Client: My target is an FHA domain-containing protein from Chloroflexota: MSNEPERNVFLIINQQITPLIKDVTSFGRLLDNDVVLQDESISRHHAEICSEDGKYILIDKNSTSGTFVNGRRIARCVLNSGDLISLATLQIMFVNNNSKIADHSALATNNLVLKSNRKGDPDGA

The starting nanobody, numbered sequentially rather than by an antibody scheme, is: QLQLVESGGGLVQAGGSMRLSCAASRNIANLLMGWHRQAPGKQRELVAKILNTDTLYADSVKGRFTISRDNTKNTVYLQMNSLKVEDTAVYYCAARLPFSVGEYWGQGTQVTVSS

Backbone model:
């Protein structure tokens, strides 16, 4: 087996595929970031994507122009496949092919879940 | 594809100087270019990075090494001054495409600093 599990989770930035292979991937204007974005509207350390238990969490690092997911400003957001991330004017698409398999299953059973578990679990999260 | 070819390595006495070159097969103007090194029995470590006019150096080489680039020649340089025996390593040129975390690597060039 080859060592390729990380290629199933990636970003699309300016038509380039950027695999998410680290537990923490940093974004910013300075050269100590994993993804270096030399744009005056990007903060020196703008945002991070953290991998936790199969989830990918986008975290704004007190950026000047903010971090947005699907047009909404966030401080912290769990990413879903197809989410559009905006750092200032830069658009980034998040793709998680592992989540697509799970999302297909969830979509296929949504009607069944609604019928059987409407008053469900108050424990959210 | 991007190809990187290092040159300029060899044997040098401690206290001496050496200049490494890295020729790229295509335009490097918007690429994050860098030098890494790997000493025997150690992990590969960053030496220096350059993007446009911004630079970053490992603490162990600050003040002694200078990274530079000539975009018209698609070449990155590492000027190494005041060389020490502990600078002995294989030096690798690296390039990172815009918006990427992956790197292209050269084959490496040996630098040996003798006392």
């Amino acid at each position: 087996m080859s060592n390729e599990p990380e290629r199933n989770v990636f970003l699309i930035i300016n038509q380039q595929i950027t695999p998410l292979i680290k537990d923490v991937t940093s974004f910013g204007r300075l050269l100590d970031n994993d993804v270096v974005l030399q744009d005056e509207s990007i903060s020196r350390h703008h945002a991070e994507i953290c991998s936790e238990d199969g989830k990918y969490i986008l975290i704004d690092k007190n950026s000047t122009s903010g971090t947005f997911v699907n047009g909404r400003r966030i401080a912290r957001c769990v990413l879903n496949s197809g989410d559009l991330i905006s750092l200032a004017t830069l658009q980034i698409m998040f793709v998680n092919n592992n989540s697509k398999i799970a999302d297909h299953s969830a979509l296929a059973t949504n009607n069944l879940v609604l019928k059987s578990n409407r008053k469900g679990d108050p424990d959210g999260a | 594809q991007l190809q990187l070819v290092e040159s300029g390595g060899g044997l040098v006495q401690a206290g001496g100087s050496m200049r490494l070159s890295c020729a790229a097969s295509r335009n490097i103007a918007n690429l994050l270019m860098g030098w890494h090194r790997q000493a025997p029995g150690k992990q590969r470590e960053l030496v220096a990075k350059i993007l446009n006019t911004d630079t970053l150096y490992a603490d162990s080489v600050k003040g002694r090494f200078t990274i530079s680039r000539d975009n018209t020649k698609n070449t990155v340089y590492l000027q190494m001054n005041s060389l020490k025996v502990e600078d002995t390593a294989v030096y690798y040129c690296a390039a990172r495409l815009p918006f990427s975390v992956g790197e292209y690597w050269g084959q490496g060039t040996q630098v040996t600093v003798s006392s």

Where do they meet?

Consultant: The site spans target strand residues I13, Q16 to P19 and V35 to L37, plus loop residues L31, D32, D34 and Q38. The binder's CDR1 and CDR2 gather around target L31, CDR2 also reaches Q38, and CDR3 lies against the strands. All structures and binding effects here are computed predictions, not laboratory measurements.

Client: Each trial mutates the best design so far, the parent sequence. What does F99I do in CDR3?

Consultant: It is predicted to be strongly deleterious. Binder F99 rests against target I13, N14 and L37, with a backbone hydrogen bond to T18. The variant cannot be placed reliably, perhaps because this parent depends on the ring's broad surface.

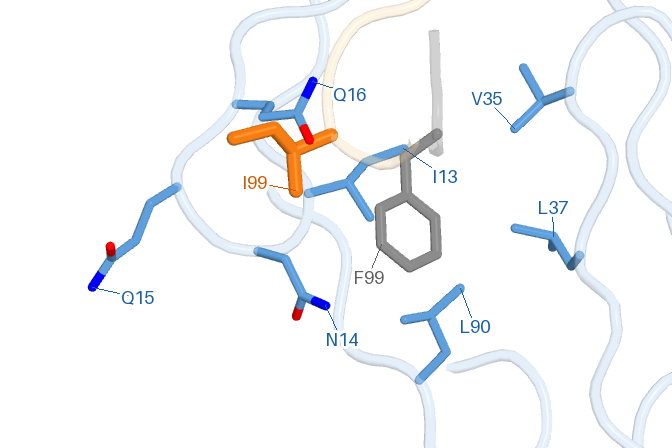
F99I overlaid on the parent's pose near target I13, N14 and L37, with the old side chain gray, the new orange and target residues blue. Only one of the repeated predictions is pictured each time, with dashes for its possible hydrogen bonds; a bond that most other predictions lack is treated as absent in the text.

Client: What about V101H?

Consultant: The prediction is strongly deleterious. Binder V101 touches target T18, and histidine leaves no dependable binding arrangement. A polar ring may be a poor substitute for an aliphatic contact.

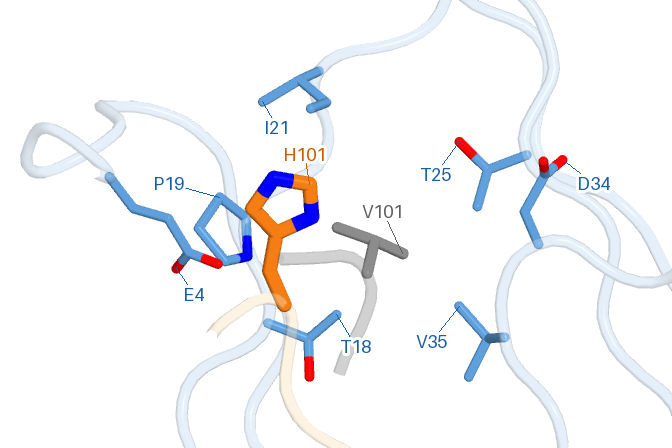
V101H near target T18, I21 and D34.

Client: And L97N, in the same loop?

Consultant: That is predicted to be beneficial, and it joins the parent sequence. Binder L97 has no lasting contact, whereas asparagine hydrogen-bonds to target Q16, plausibly a better partner for an amide. The backbone of binder L51 also gains a bond to target Q38.

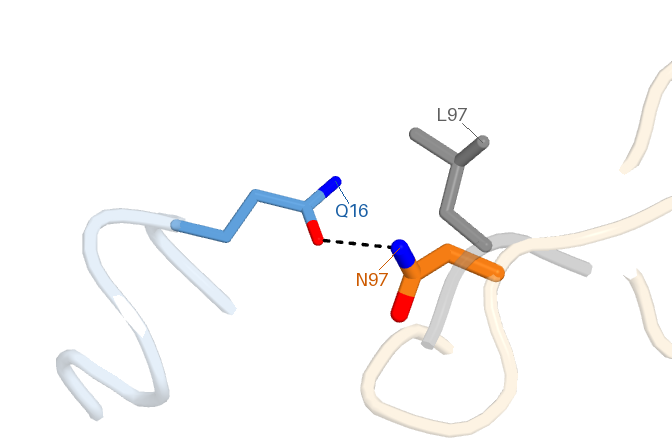
L97N beside target Q16.

Client: How does L32Y/L51A/F99N fare?

Consultant: It is predicted to be strongly deleterious, with no reliable placement. In the parent, binder L32 and L51 both meet target L31, and binder F99 covers target I13 and L37. Hydrophobic contacts change in all three CDRs, so no single mutation takes the blame.

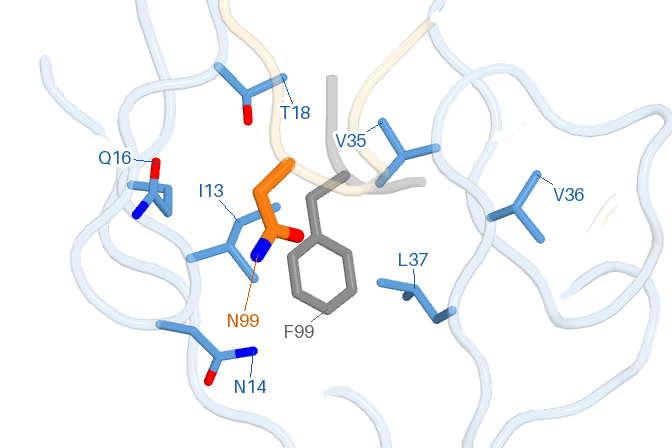
F99N near target I13, N14 and L37.

Client: What happens with R96K/F99I/V101L?

Consultant: The combination is predicted to be beneficial, and all three are carried forward. Binder K96 keeps arginine's hydrogen bond to the target D34 backbone. Binder I99 meets target I13, Q16 and V35, retaining the backbone bond to T18. Where this parent's V101 touches target I21, leucine reaches T18, I21, T25 and D34. That reach may compensate for the missing ring, though the credit cannot be divided. F99I alone fares badly in the starting design, so context appears to matter.

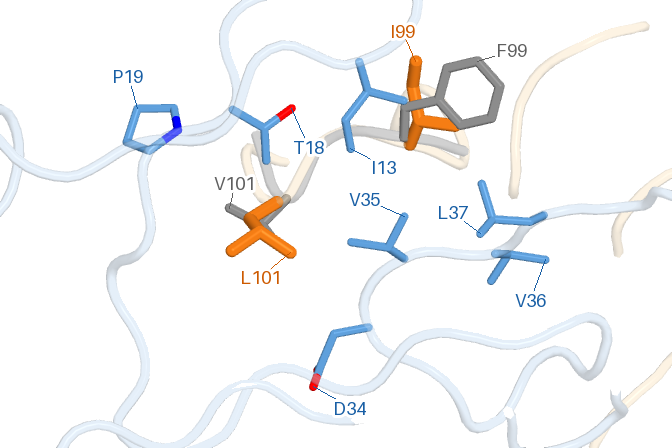
F99I/V101L near target I13, T18, D34 and V35.

Client: And T55K/I99R/L101Y?

Consultant: Strongly deleterious, the prediction says. Binder position 55 only grazes target L31 either way. Arginine keeps target I13 and the T18 bond but loses Q16 and V35, while tyrosine spreads along target P19 to K22 and hydrogen-bonds to T25. A charge beside hydrophobic I13 may be costly, but that change is not isolated.

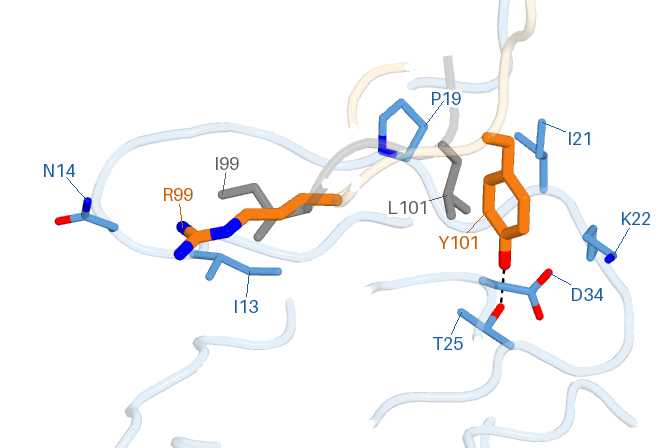
I99R/L101Y near target I13, I21 and T25.

Client: What does N97Y do?

Consultant: It is predicted to be neutral, so N97 stays. The hydrogen bond to target Q16 disappears and tyrosine finds no steady partner, while binder L101 picks up target L20. The bond seems dispensable in this parent.

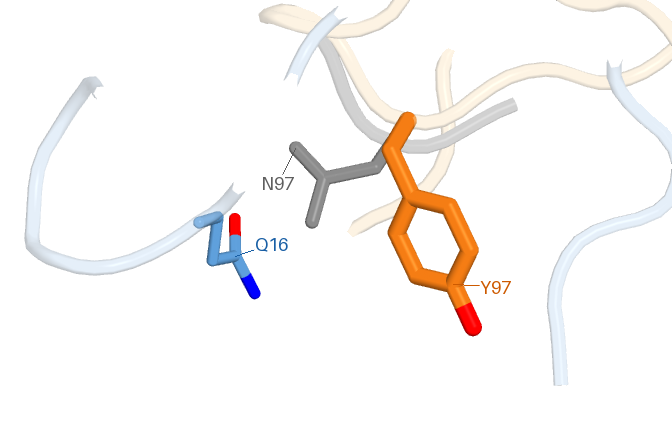
N97Y beside target Q16.

Client: How about I99N?

Consultant: This mutation is predicted to be strongly deleterious. Isoleucine's packing against target I13, Q16 and V35 gives way to an uncertain complex. Asparagine is similar in size but polar, suggesting that this patch needs a hydrophobic partner.

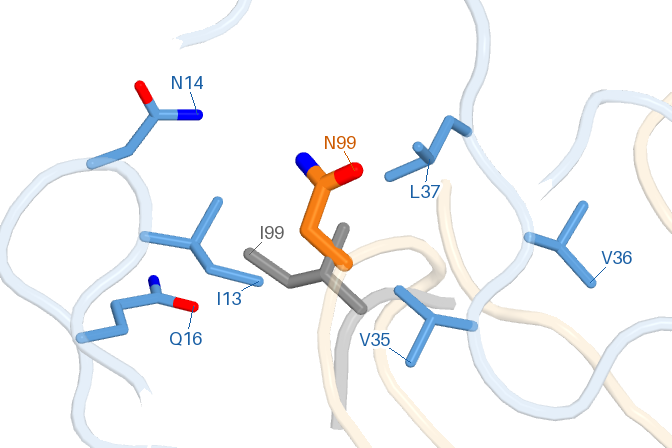
I99N near target I13, Q16 and V35.

Client: And its neighbor, P98F?

Consultant: A strongly deleterious effect is predicted. Binder residue 98 keeps its backbone-to-backbone hydrogen bond with target V36 and adds packing there. However, binder I99 loses target V35, and binder L101 loses target I21 and T25. Replacing the rigid proline may reshape the loop.

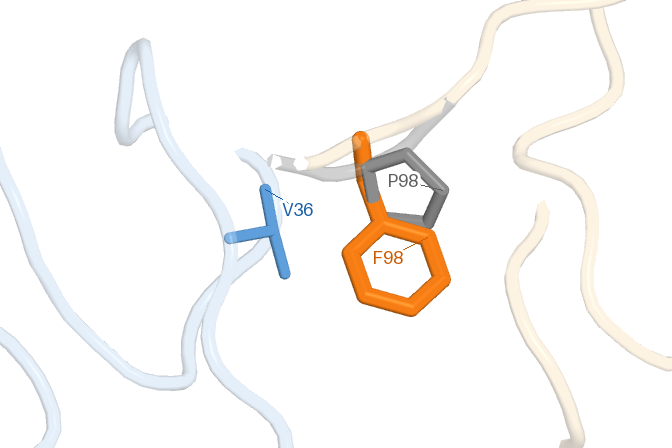
P98F beside target V36.

Client: What comes of L32Y/P98V/L101D?

Consultant: Together they are predicted to be strongly deleterious, and no trustworthy arrangement emerges. They alter the contact with target L31, remove the proline beside target V36 and put an acid near target D34. Charge repulsion is one possible cause among several.

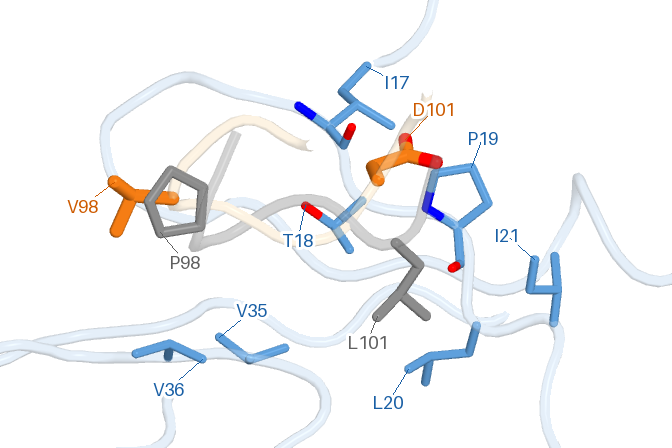
P98V/L101D overlaid on the parent's pose near target T18, I21 and V36.

Client: What about P98A?

Consultant: It is predicted to be deleterious, though less so than P98F. Alanine keeps the backbone bond and packs against target V36, but binder N97 loses its bond to target Q16. With small and large replacements both suffering, proline's backbone constraint probably matters.

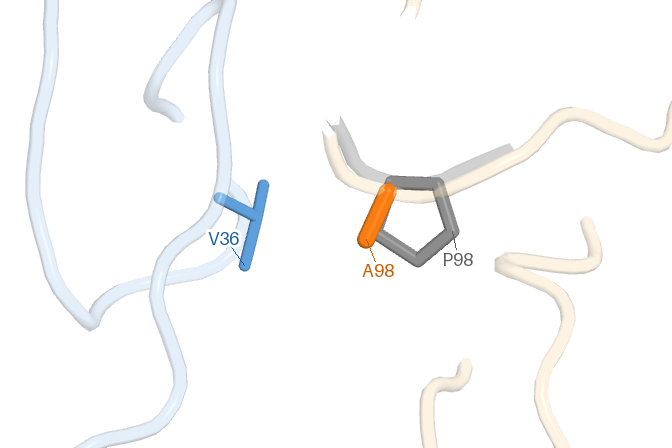
P98A beside target V36.

Client: In CDR1, how does L32W do?

Consultant: The predicted effect is strongly deleterious. Tryptophan keeps leucine's contact with target L31 and adds V36, but binder K96 loses its bond to target D34, and CDR3 packing shifts. The bulky ring may displace the neighboring loop.

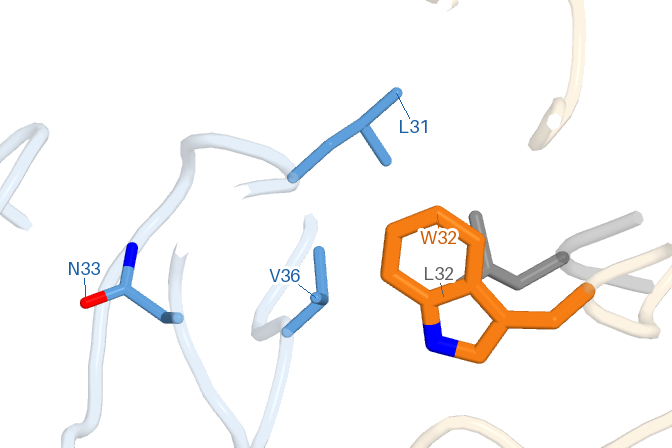
L32W near target L31, N33 and V36.

Client: And I50L in CDR2?

Consultant: It is predicted to be strongly deleterious, leaving the binder's placement uncertain. Binder I50 only brushes target L31, so the contacts do not explain this.

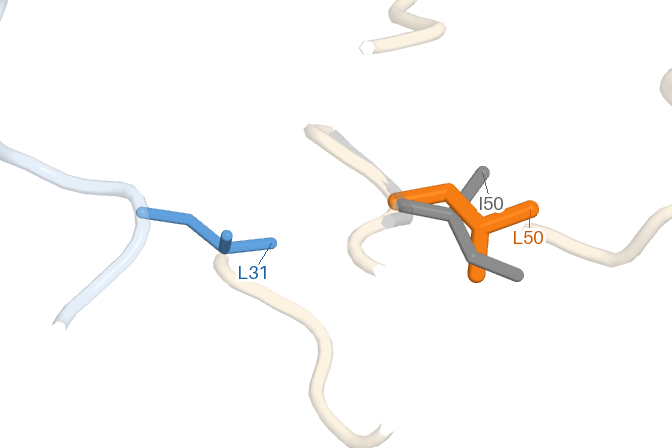
I50L overlaid on the parent's pose near target L31.

Client: What does L51V/D54G/N97E give?

Consultant: A strongly deleterious prediction, without a reliable complex. In the parent, binder L51 and D54 both engage target L31 and Q38, and binder N97 bonds to target Q16. Shortening the CDR2 side chains may remove support, but the new charge could also contribute.

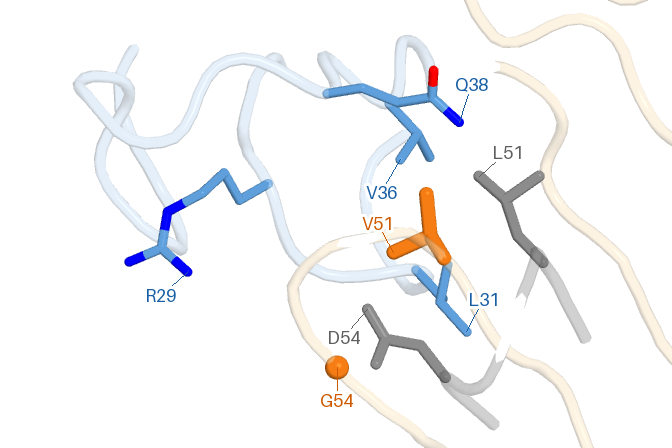
L51V/D54G near target L31, V36 and Q38.

Client: And T55I/P98I/I99V?

Consultant: This set is predicted to be strongly deleterious. Binder position 55 stays marginal, I98 loses the backbone bond with target V36, and the shorter V99 keeps target Q16 and T18 but loses I13 and V35. Binder N97 also loses its hydrogen bond. Hydrophobicity without the matching shape seems insufficient.

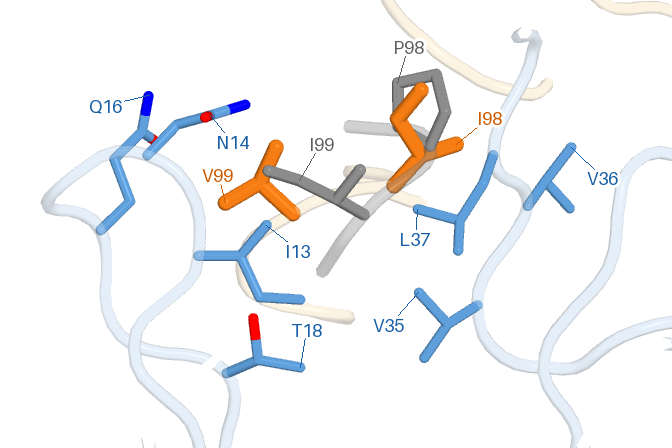
P98I/I99V near target I13, Q16 and V36.

Client: How does G102L fare?

Consultant: It is predicted to be strongly beneficial and enters the parent sequence. Neither residue makes a steady target contact. Elsewhere, binder L51 regains its backbone bond to target Q38, and binder L101 takes over target V35 from binder I99 while leaving target I21 and T25. Replacing flexible glycine may steady CDR3, though the contacts alone do not explain so large an effect.

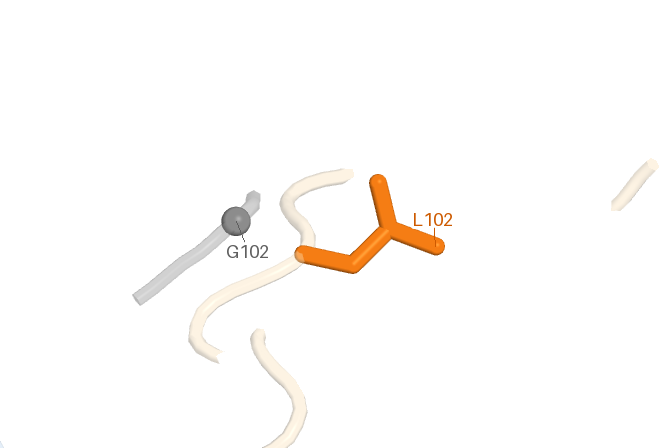
G102L, with no target residue close enough to be drawn.

Client: What about N52D?

Consultant: The prediction is neutral, and N52 is retained. Asparagine hydrogen-bonds to target Q38, while aspartate hardly reaches it, and binder L51 and D54 lose their bonds to it too. That network apparently contributes little overall.

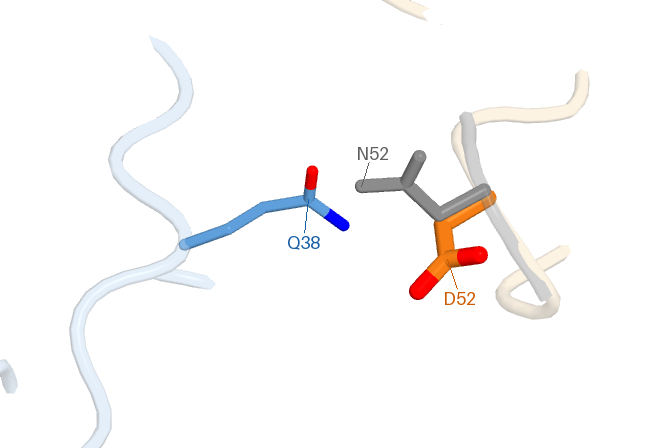
N52D beside target Q38.

Client: And I99L?

Consultant: It is predicted to be deleterious. Leucine keeps target I13 and the backbone bond to T18 but loses Q16, while binder L101 trades target V35 for I21, T25 and D34. Isoleucine's branching near the backbone may fit this loop better.

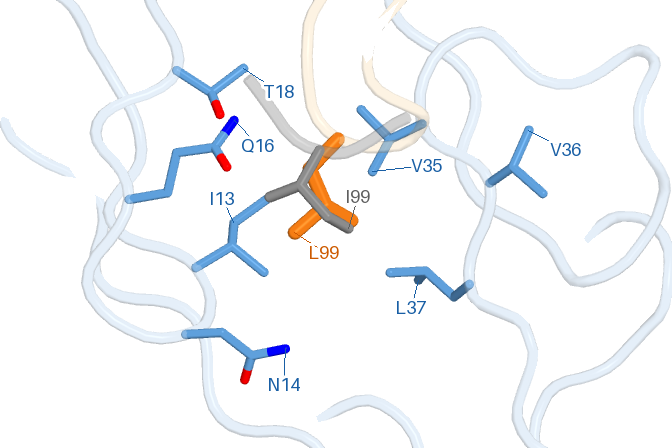
I99L near target I13, Q16 and T18.

Client: Which design ranks highest overall?

Consultant: The one carrying R96K/L97N/F99I/V101L/G102L, together predicted to be strongly beneficial relative to the start: QLQLVESGGGLVQAGGSMRLSCAASRNIANLLMGWHRQAPGKQRELVAKILNTDTLYADSVKGRFTISRDNTKNTVYLQMNSLKVEDTAVYYCAAKNPISLLEYWGQGTQVTVSS

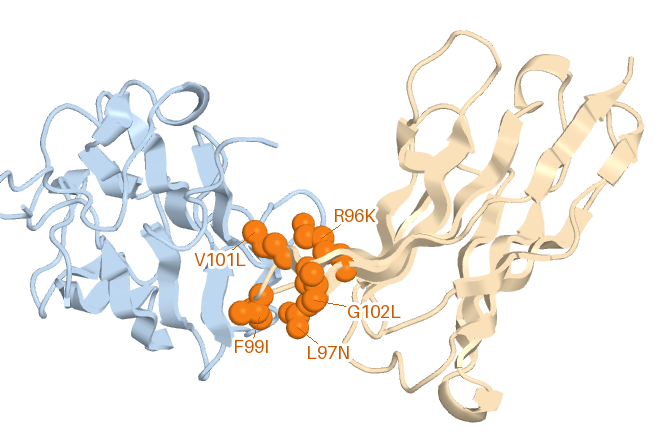
The final complex, with the target pale blue, the binder pale orange and side chains that differ from the start as orange spheres.

Client: So what does this target want from a binder?

Consultant: The predictions favor two hydrophobic contact areas. Around target L31, they favor leucines at binder 32, 51 and 56, with binder K49 bonding to the target backbone and I50 left intact. Along the strands, they favor binder I99 against target I13 and Q16, and binder L101 against target T18 and V35. Binder P98 and I99 make backbone bonds to target V36 and T18, and a basic residue at binder 96 reaches the target D34 backbone. Leucine is preferred to glycine at binder 102, despite lacking a steady contact.

Binder 52 and 97 tolerate some change. The predictions disfavor polar or charged residues at 99 and 101, bulky aromatics at 32 and loss of proline at 98, although some of that evidence comes from combined mutations. Added contacts alone do not signal stronger predicted binding.